Student: The target is a probable molybdenum cofactor guanylyltransferase from Clostridium.

Target sequence: MIKCSAIILAGGKSSRMNYNPKGLLKFKDKKFIDREIEALKDFSEIIISSNDERIDNEYKSFHIIKDIIKDIGPMGGFYSCLNEIKEEKSIIVSCDMPFLNRDILNKLGSINFEEDCLIPLVNGEIEPFCGVYKKKILKDIRKTIDDGNYSLRRFIKTLNVKFICIEDNNNFININTVEDYNNLLKEDK

Starting nanobody, numbered sequentially: QVQLVESGGGSVQAGGSLRLSCVASGDTVSRYIMGWFRQAPGKEREGVAALLPGSGITYYADSVKGRFTVSLDNAKNTVYLQMNSLKPEDTALYYCAAANEFSSRGFPILYFDYWGQGTQVTVSA

In silico complex, binder last:
């Protein structure tokens, strides 16, 4: 058991997915959120950020947390869930990346670091929605929200960050739009 | 494996400018965290600047902040260090380096596995 919490950001309806929660989308008869739950099974706990009753009903056996501060995007779910973790740190993942690899996630969750967060550089690009964050940053998150900044990318620039380069073999594919999903389904013959 | 070659060093009067180049071969700079380090005679090697090429995020030592700028030309696989308002204490051998890890808490030299041979910068009073 890895001494790291895990947060799945399954929150909010997306207009780009015709109001359907991305976590309930399927590929090869498996929901995106189920894929991420399986990939995170070695973590000490899994918390689900959700404001959608369909997620709540289907995953009611999990610790589901609603946004304390509403209508600020993924930062809201991040803040509310990080406040509730039992470990000193948590990985966060979004449902946009259904193919995240268990070995990569276990590696990230197992790295010891003194910084505020550990952020992967996936083929040279930062991926904050697959990063490990210390619980101690809660006051910093609240401050950036109070200052009107709801961008996780901008927020991490204010922190002490450990970066680690990852060469990706299609584990970090993002499904952001209806077209992305339709293209994925064409490959699911 | 990436190979790094620095150029552009030279002698300049205080207040002057120089632009250093680091040409990479054998791999693309965008796969690494790129750093500039310097070593004055009798002193330890110290971090100067770092660049995360894919994201464009940069870090600078306090001693050069506002005077030095690190930048990238992906087409030439080259990282630059623009040095303005040079001071005699900037005199050093300047190294380009590449790493697979980095900490924004400073310039942990031990993370950098690939190094150039250096280019000399000399700043006269």

Tutor: All structures and binding outcomes here come from computation, not measurement.

Student: The first step is Y59V in the binder's CDR2, with F102W and R105K in CDR3. Y59 packs against target F163, F102 pairs backbones with it, and R105 forms a salt bridge with target E114 while touching E115 and N160. Does the variant retain, exceed or fall short of the starting design's predicted binding?

Tutor: It falls far short. W102 adds packing on target F163, but V59 loses hold of that ring, and K105 keeps only N160. Those losses probably outweigh the gain, and the start remains the working design.

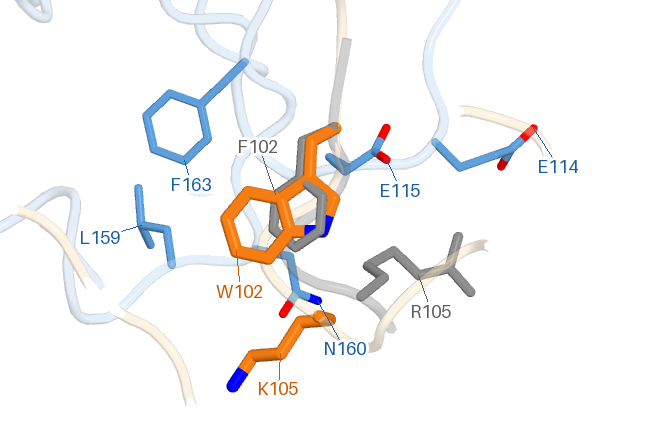
F102W and R105K near target E114, N160 and F163, with old side chains gray, new ones orange and target residues blue. Throughout, dashed lines are the polar contacts of just the one model drawn; the text goes by what most predictions agree on, which may be fewer bonds.

Student: Next come I57D, Y59H and E101D. Binder I57 lies against target I126 and K157, Y59 against F163, and E101 bridges to K162. Is affinity gained or lost?

Tutor: Much is predicted to be lost, and no reliable pose emerges. Placing a charge against target I126 may be costly, as may shortening the acid that reaches K162.

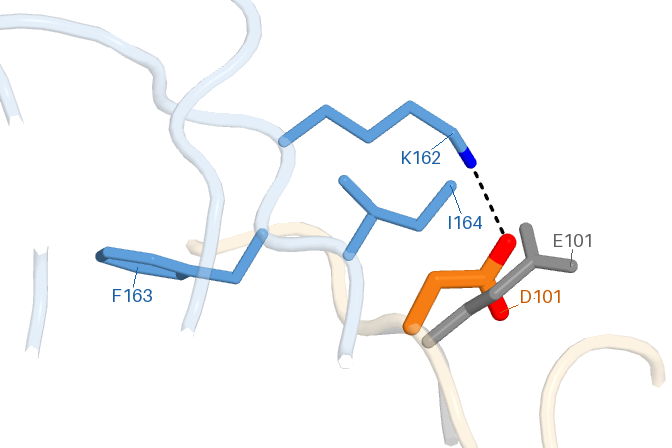
E101D beside target K162, F163 and I164.

Student: Take R31M in CDR1 with S55G. R31 forms a salt bridge with target E167, and S55 a backbone hydrogen bond with G124. Does this bind more tightly?

Tutor: No, modelled binding is weaker. M31 touches target N123 instead, and G55 has no lasting contact. New packing by binder P53 and S103 apparently cannot replace the two polar links.

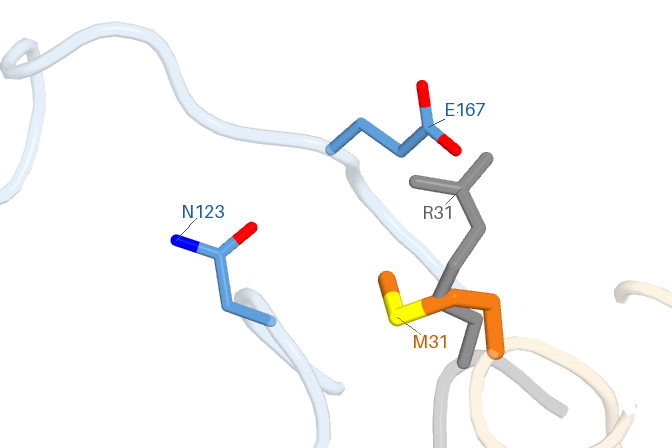
R31M with target N123 and E167.

Student: What about I33L, S103D and R105Y? I33 rests on target L121 and C165, S103 hydrogen-bonds to E115, and R105 bridges to E114. Will the target be bound less tightly?

Tutor: Yes, far less in the prediction, with no trustworthy pose. Adding an acid and removing a positive charge near two target glutamates plausibly causes repulsion, though I33L could contribute.

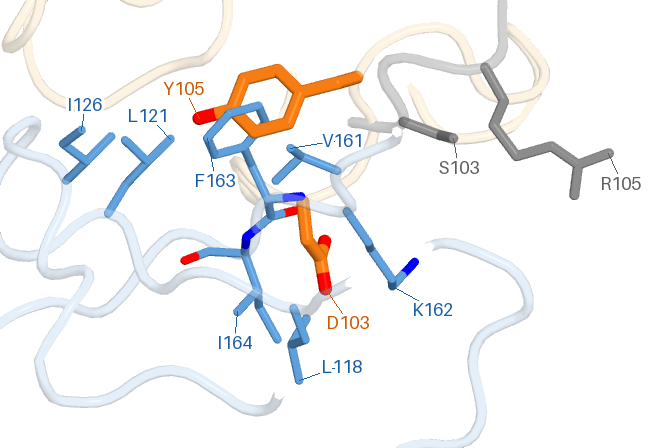
R105Y and S103D, overlaid on the earlier design's pose, with target residues including V161, K162 and F163.

Student: Consider Y59M, S104W and Y111Q. Y59 touches target F163, S104 packs and hydrogen-bonds along V161, and Y111 hydrogen-bonds to K162. Do they cost us anything?

Tutor: Yes, a great deal of predicted binding, and the placement becomes uncertain. Tryptophan may be too bulky where serine hugs the target backbone, but both tyrosines are gone too.

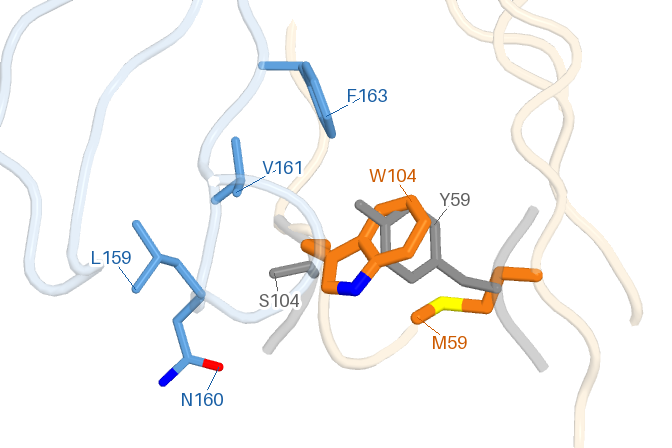
S104W and Y59M near target V161 and F163.

Student: Now I57W, Y59V and F102L. I57 contacts target I126 and K157, while Y59 and F102 meet F163. Is binding retained, exceeded or reduced?

Tutor: The model has it greatly reduced. W57 touches target K157, V161 and F163 but leaves I126, and L102 keeps the backbone bond. V59 again makes no stable contact, suggesting valine is too short here.

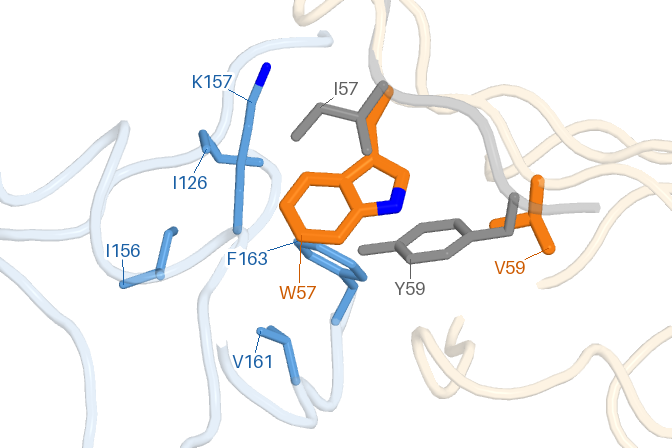
I57W and Y59V around target I126, K157 and F163.

Student: With R31Y, L52F and I57L, we alter the bridge to target E167, L52's packing on L121 and F163, and the contact with I126 and K157. Does affinity rise or fall?

Tutor: Predicted affinity falls steeply, without a dependable pose. Tyrosine cannot form a salt bridge, and phenylalanine may crowd the hydrophobic patch, but the effects cannot be separated.

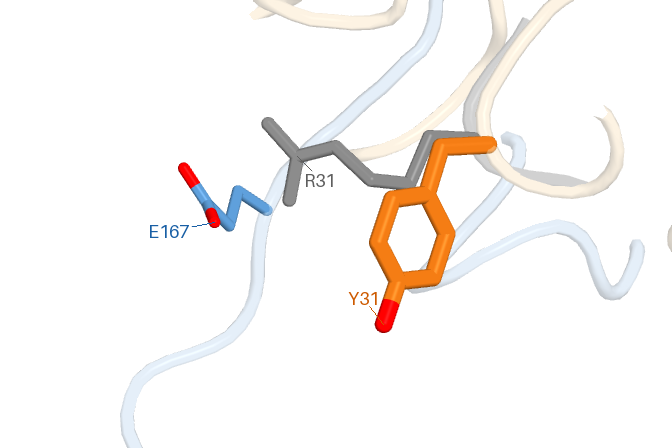
R31Y, overlaid on the earlier design's pose, with target E167.

Student: Next are G54I and S103T. G54 only grazes target G124 and E125, and S103 hydrogen-bonds to E115. Is binding tighter?

Tutor: No, it is predicted to be essentially unchanged. T103 keeps the bond, presumably through its hydroxyl, and adds packing. I54 settles against target G124 and E125, but binder S55 loses its backbone bond, perhaps an even trade. We still keep the starting design.

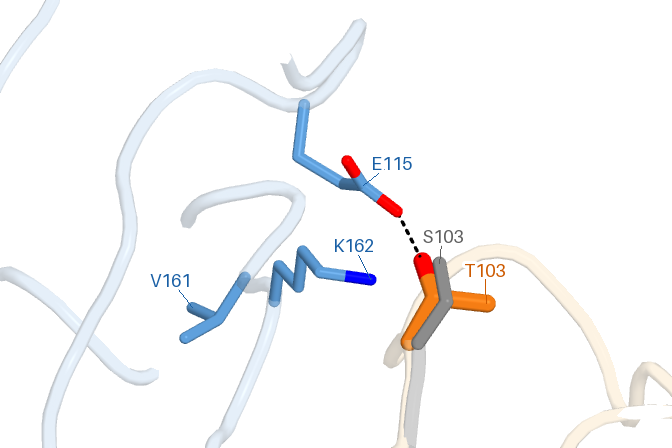
S103T beside target E115, V161 and K162.

Student: Suppose we make I33V, S55R and E101D, where the old residues touch target L121 and C165, G124, and K162 respectively. Will the hold be looser?

Tutor: Yes, much looser by prediction, and no convincing pose appears. The shorter side chains at 33 and 101 may not reach their partners, and R55 could also interfere.

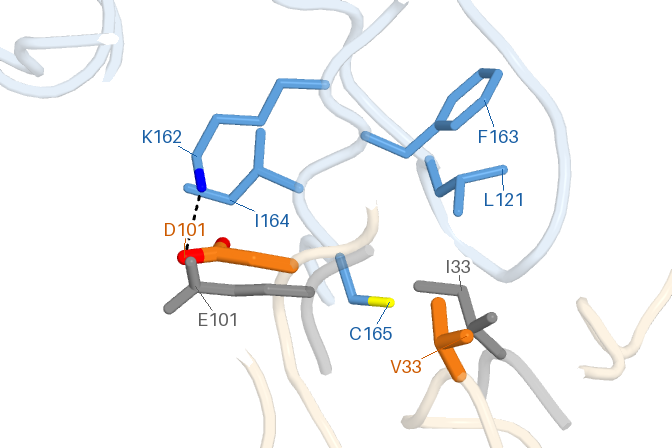
E101D and I33V near target L121, K162 and C165.

Student: Then S30L and N100K. S30 brushes target N123 and G124, and N100 pairs backbones with C165. Is there a cost?

Tutor: No, predicted binding improves. K100 keeps the backbone bond, packs against target C165 and forms a salt bridge with E167, while L30 still makes only glancing contact. The lysine is the likelier cause, though it is not tested alone. Both changes enter the working design.

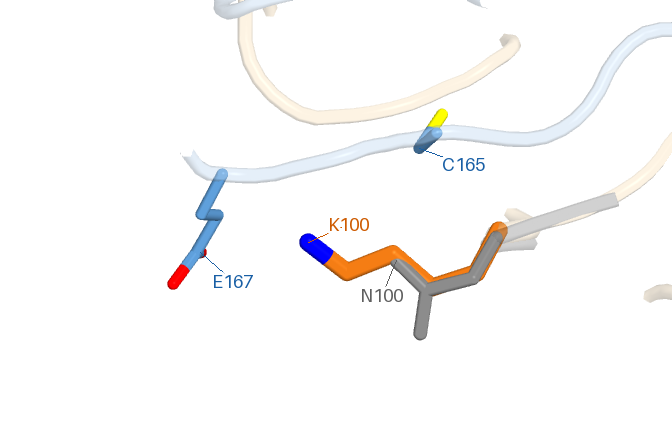
N100K with target C165 and E167.

Student: On that design, try I33Y, I57W and S103I. I33 contacts target L121 and C165, I57 contacts I126 and K157, and S103 bonds to E115. Does this match, exceed or fall short of it?

Tutor: It is predicted to fall far short, with no credible pose. Two large rings may overfill sites that suit isoleucine, and I103 has no hydroxyl to offer.

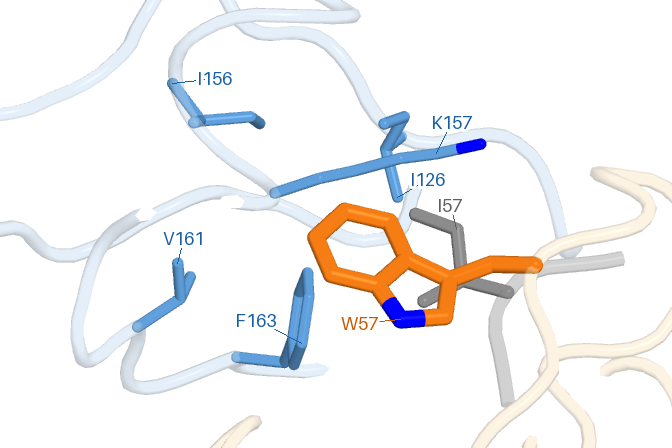
I57W among target I126, K157 and F163.

Student: Now S55D, G56R and D113A. S55 at this point only skims target G124, E125 and I126, and the other two have no stable target contact. Is affinity gained or lost?

Tutor: It is gained, the model says. D55 forms a salt bridge with target R153, hydrogen-bonds to the I126 backbone and packs against E125. Those links probably outweigh the like charge of E125. R56 and A113 stay out of contact but could act indirectly. All three join the working design.

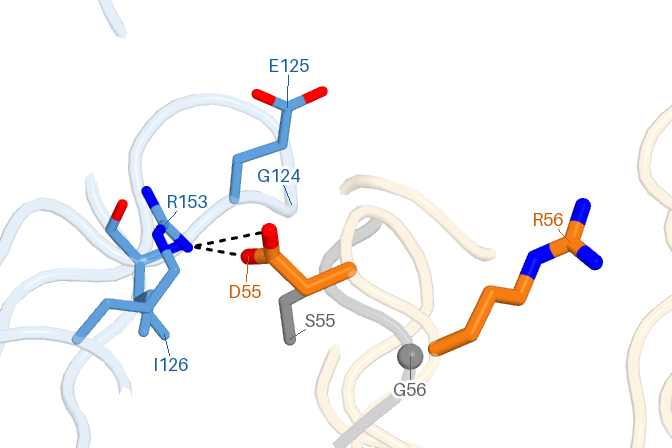
S55D and G56R near target E125, I126 and R153.

Student: How about R31K, S104Q and R105L? R31 now packs against target E167, S104 makes two hydrogen bonds to the V161 backbone, and R105 lies on E115 and N160. Does the variant bind more tightly?

Tutor: No, computed binding is weaker. K31 and L105 keep their packing, but Q104 loses the backbone-to-backbone bond. That may be the cause, along with removing a positive charge from an acidic neighborhood.

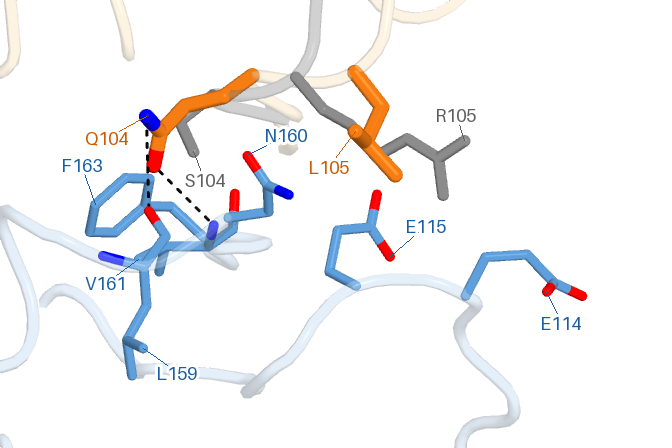
S104Q and R105L near target E115, N160 and V161.

Student: Take L52I, S103V and F107N. L52 sits on target L121 and F163, S103 bonds to E115, and F107 has no persistent target contact. Will the target be bound less tightly?

Tutor: Yes, far less, as modelled. I52 keeps both partners. V103 packs against target E115 and K162 without a hydrogen bond, and binder Y111 loses its bond to K162. Valine is shaped like the tolerated threonine, which points to the missing hydroxyl, although N107 might unsettle the loop.

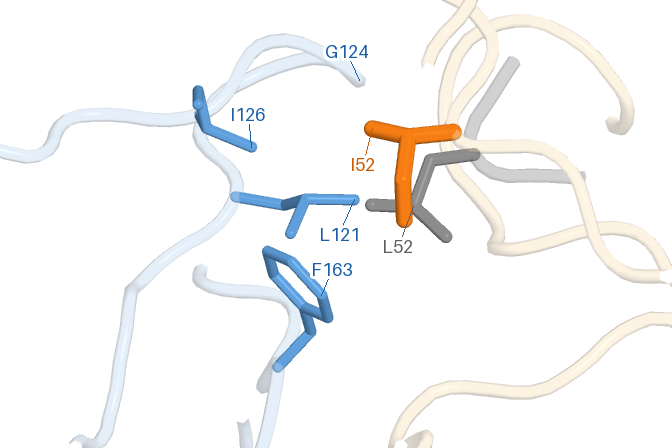
L52I amid target L121, I126 and F163.

Student: Do S103V and S104P cost us anything? These serines hydrogen-bond to target E115 and V161.

Tutor: Yes, the predicted loss is large and the pose unresolved. Neither replacement has a hydroxyl, and proline also lacks a backbone NH, so the pairing with the target strand probably suffers.

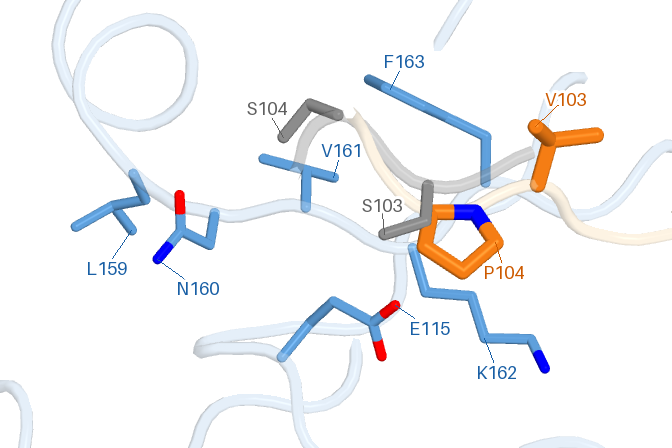
S104P and S103V, overlaid on the earlier design's pose, near target E115 and V161.

Student: Consider V29I and L52I. V29 makes no regular target contact, and L52 packs against target L121 and F163. Is binding retained, exceeded or reduced?

Tutor: It is retained in the prediction. I29 stays out of contact, I52 keeps the same partners, and binder D55 no longer has the charge of target E125 close by. L52I therefore seems an unlikely cause of the earlier drop with S103V and F107N. Neither change is carried forward.

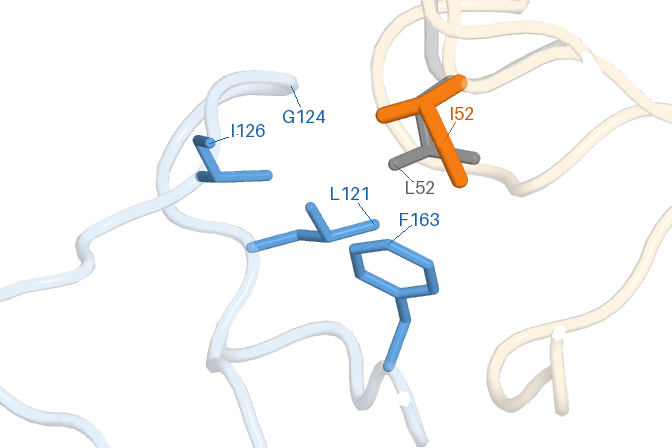
L52I beside target L121 and F163.

Student: What of I33L, L52A and D55G? I33 and L52 cover target L121, C165 and F163, and D55 engages E125, I126 and R153. Does affinity rise or fall?

Tutor: It is predicted to fall sharply. L33 just grazes target C165, while A52 and G55 lose their contacts. Binder L30 and G54 lose backbone bonds to target G124, and I57 leaves I126. Despite new packing by binder P53 and E101, trimming these side chains seems to loosen the whole patch.

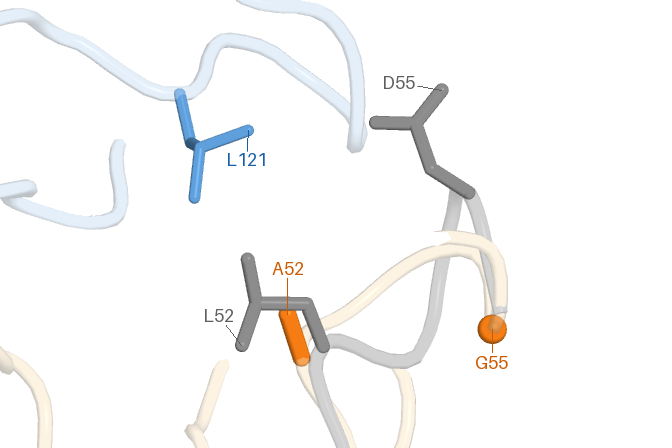
D55G and L52A near target L121, with the old binder overlaid on the new pose.

Student: Which design is best overall?

Tutor: The one carrying S30L, S55D, G56R, N100K and D113A. It is predicted to bind far better than the start, with a confidently modelled interface.

Final sequence: QVQLVESGGGSVQAGGSLRLSCVASGDTVLRYIMGWFRQAPGKEREGVAALLPGDRITYYADSVKGRFTVSLDNAKNTVYLQMNSLKPEDTALYYCAAAKEFSSRGFPILYFAYWGQGTQVTVSA

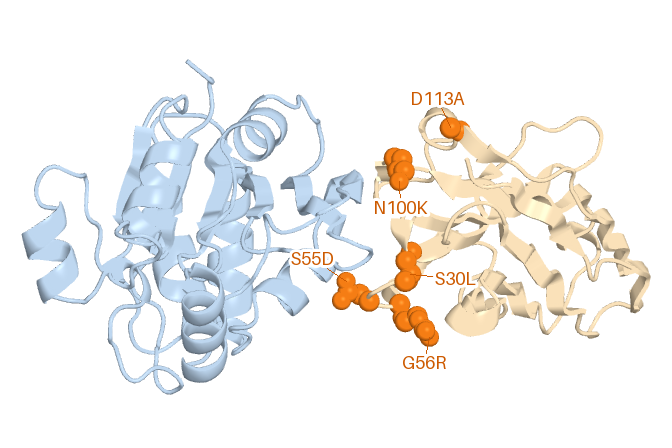
The final complex, with the target pale blue, the binder pale orange and changed side chains as orange spheres.

Student: So what does this target want from a binder?

Tutor: The predictions favor a CDR3 that pairs backbones with the target strand, through binder 100, 102 and 104 to C165, F163 and V161. They favor a small hydroxyl side chain at 103 for target E115, and serine at 104. Around target L121, I126 and F163, they favor isoleucine at binder 33 and 57, leucine or isoleucine at 52, and tyrosine at 59.

The favored charges are complementary: binder K100 for target E167, D55 for R153, and E101 for K162, which binder Y111 also hydrogen-bonds. Arginines at 31 and 105 are worth keeping near the target's glutamates.

Since the changes come in groups, single-position preferences are inferences. Still, the predictions argue against large rings at 33, 52, 57 or 104, shrinking the hydrophobic side chains, losing the hydroxyl at 103, and disturbing the backbone pairing.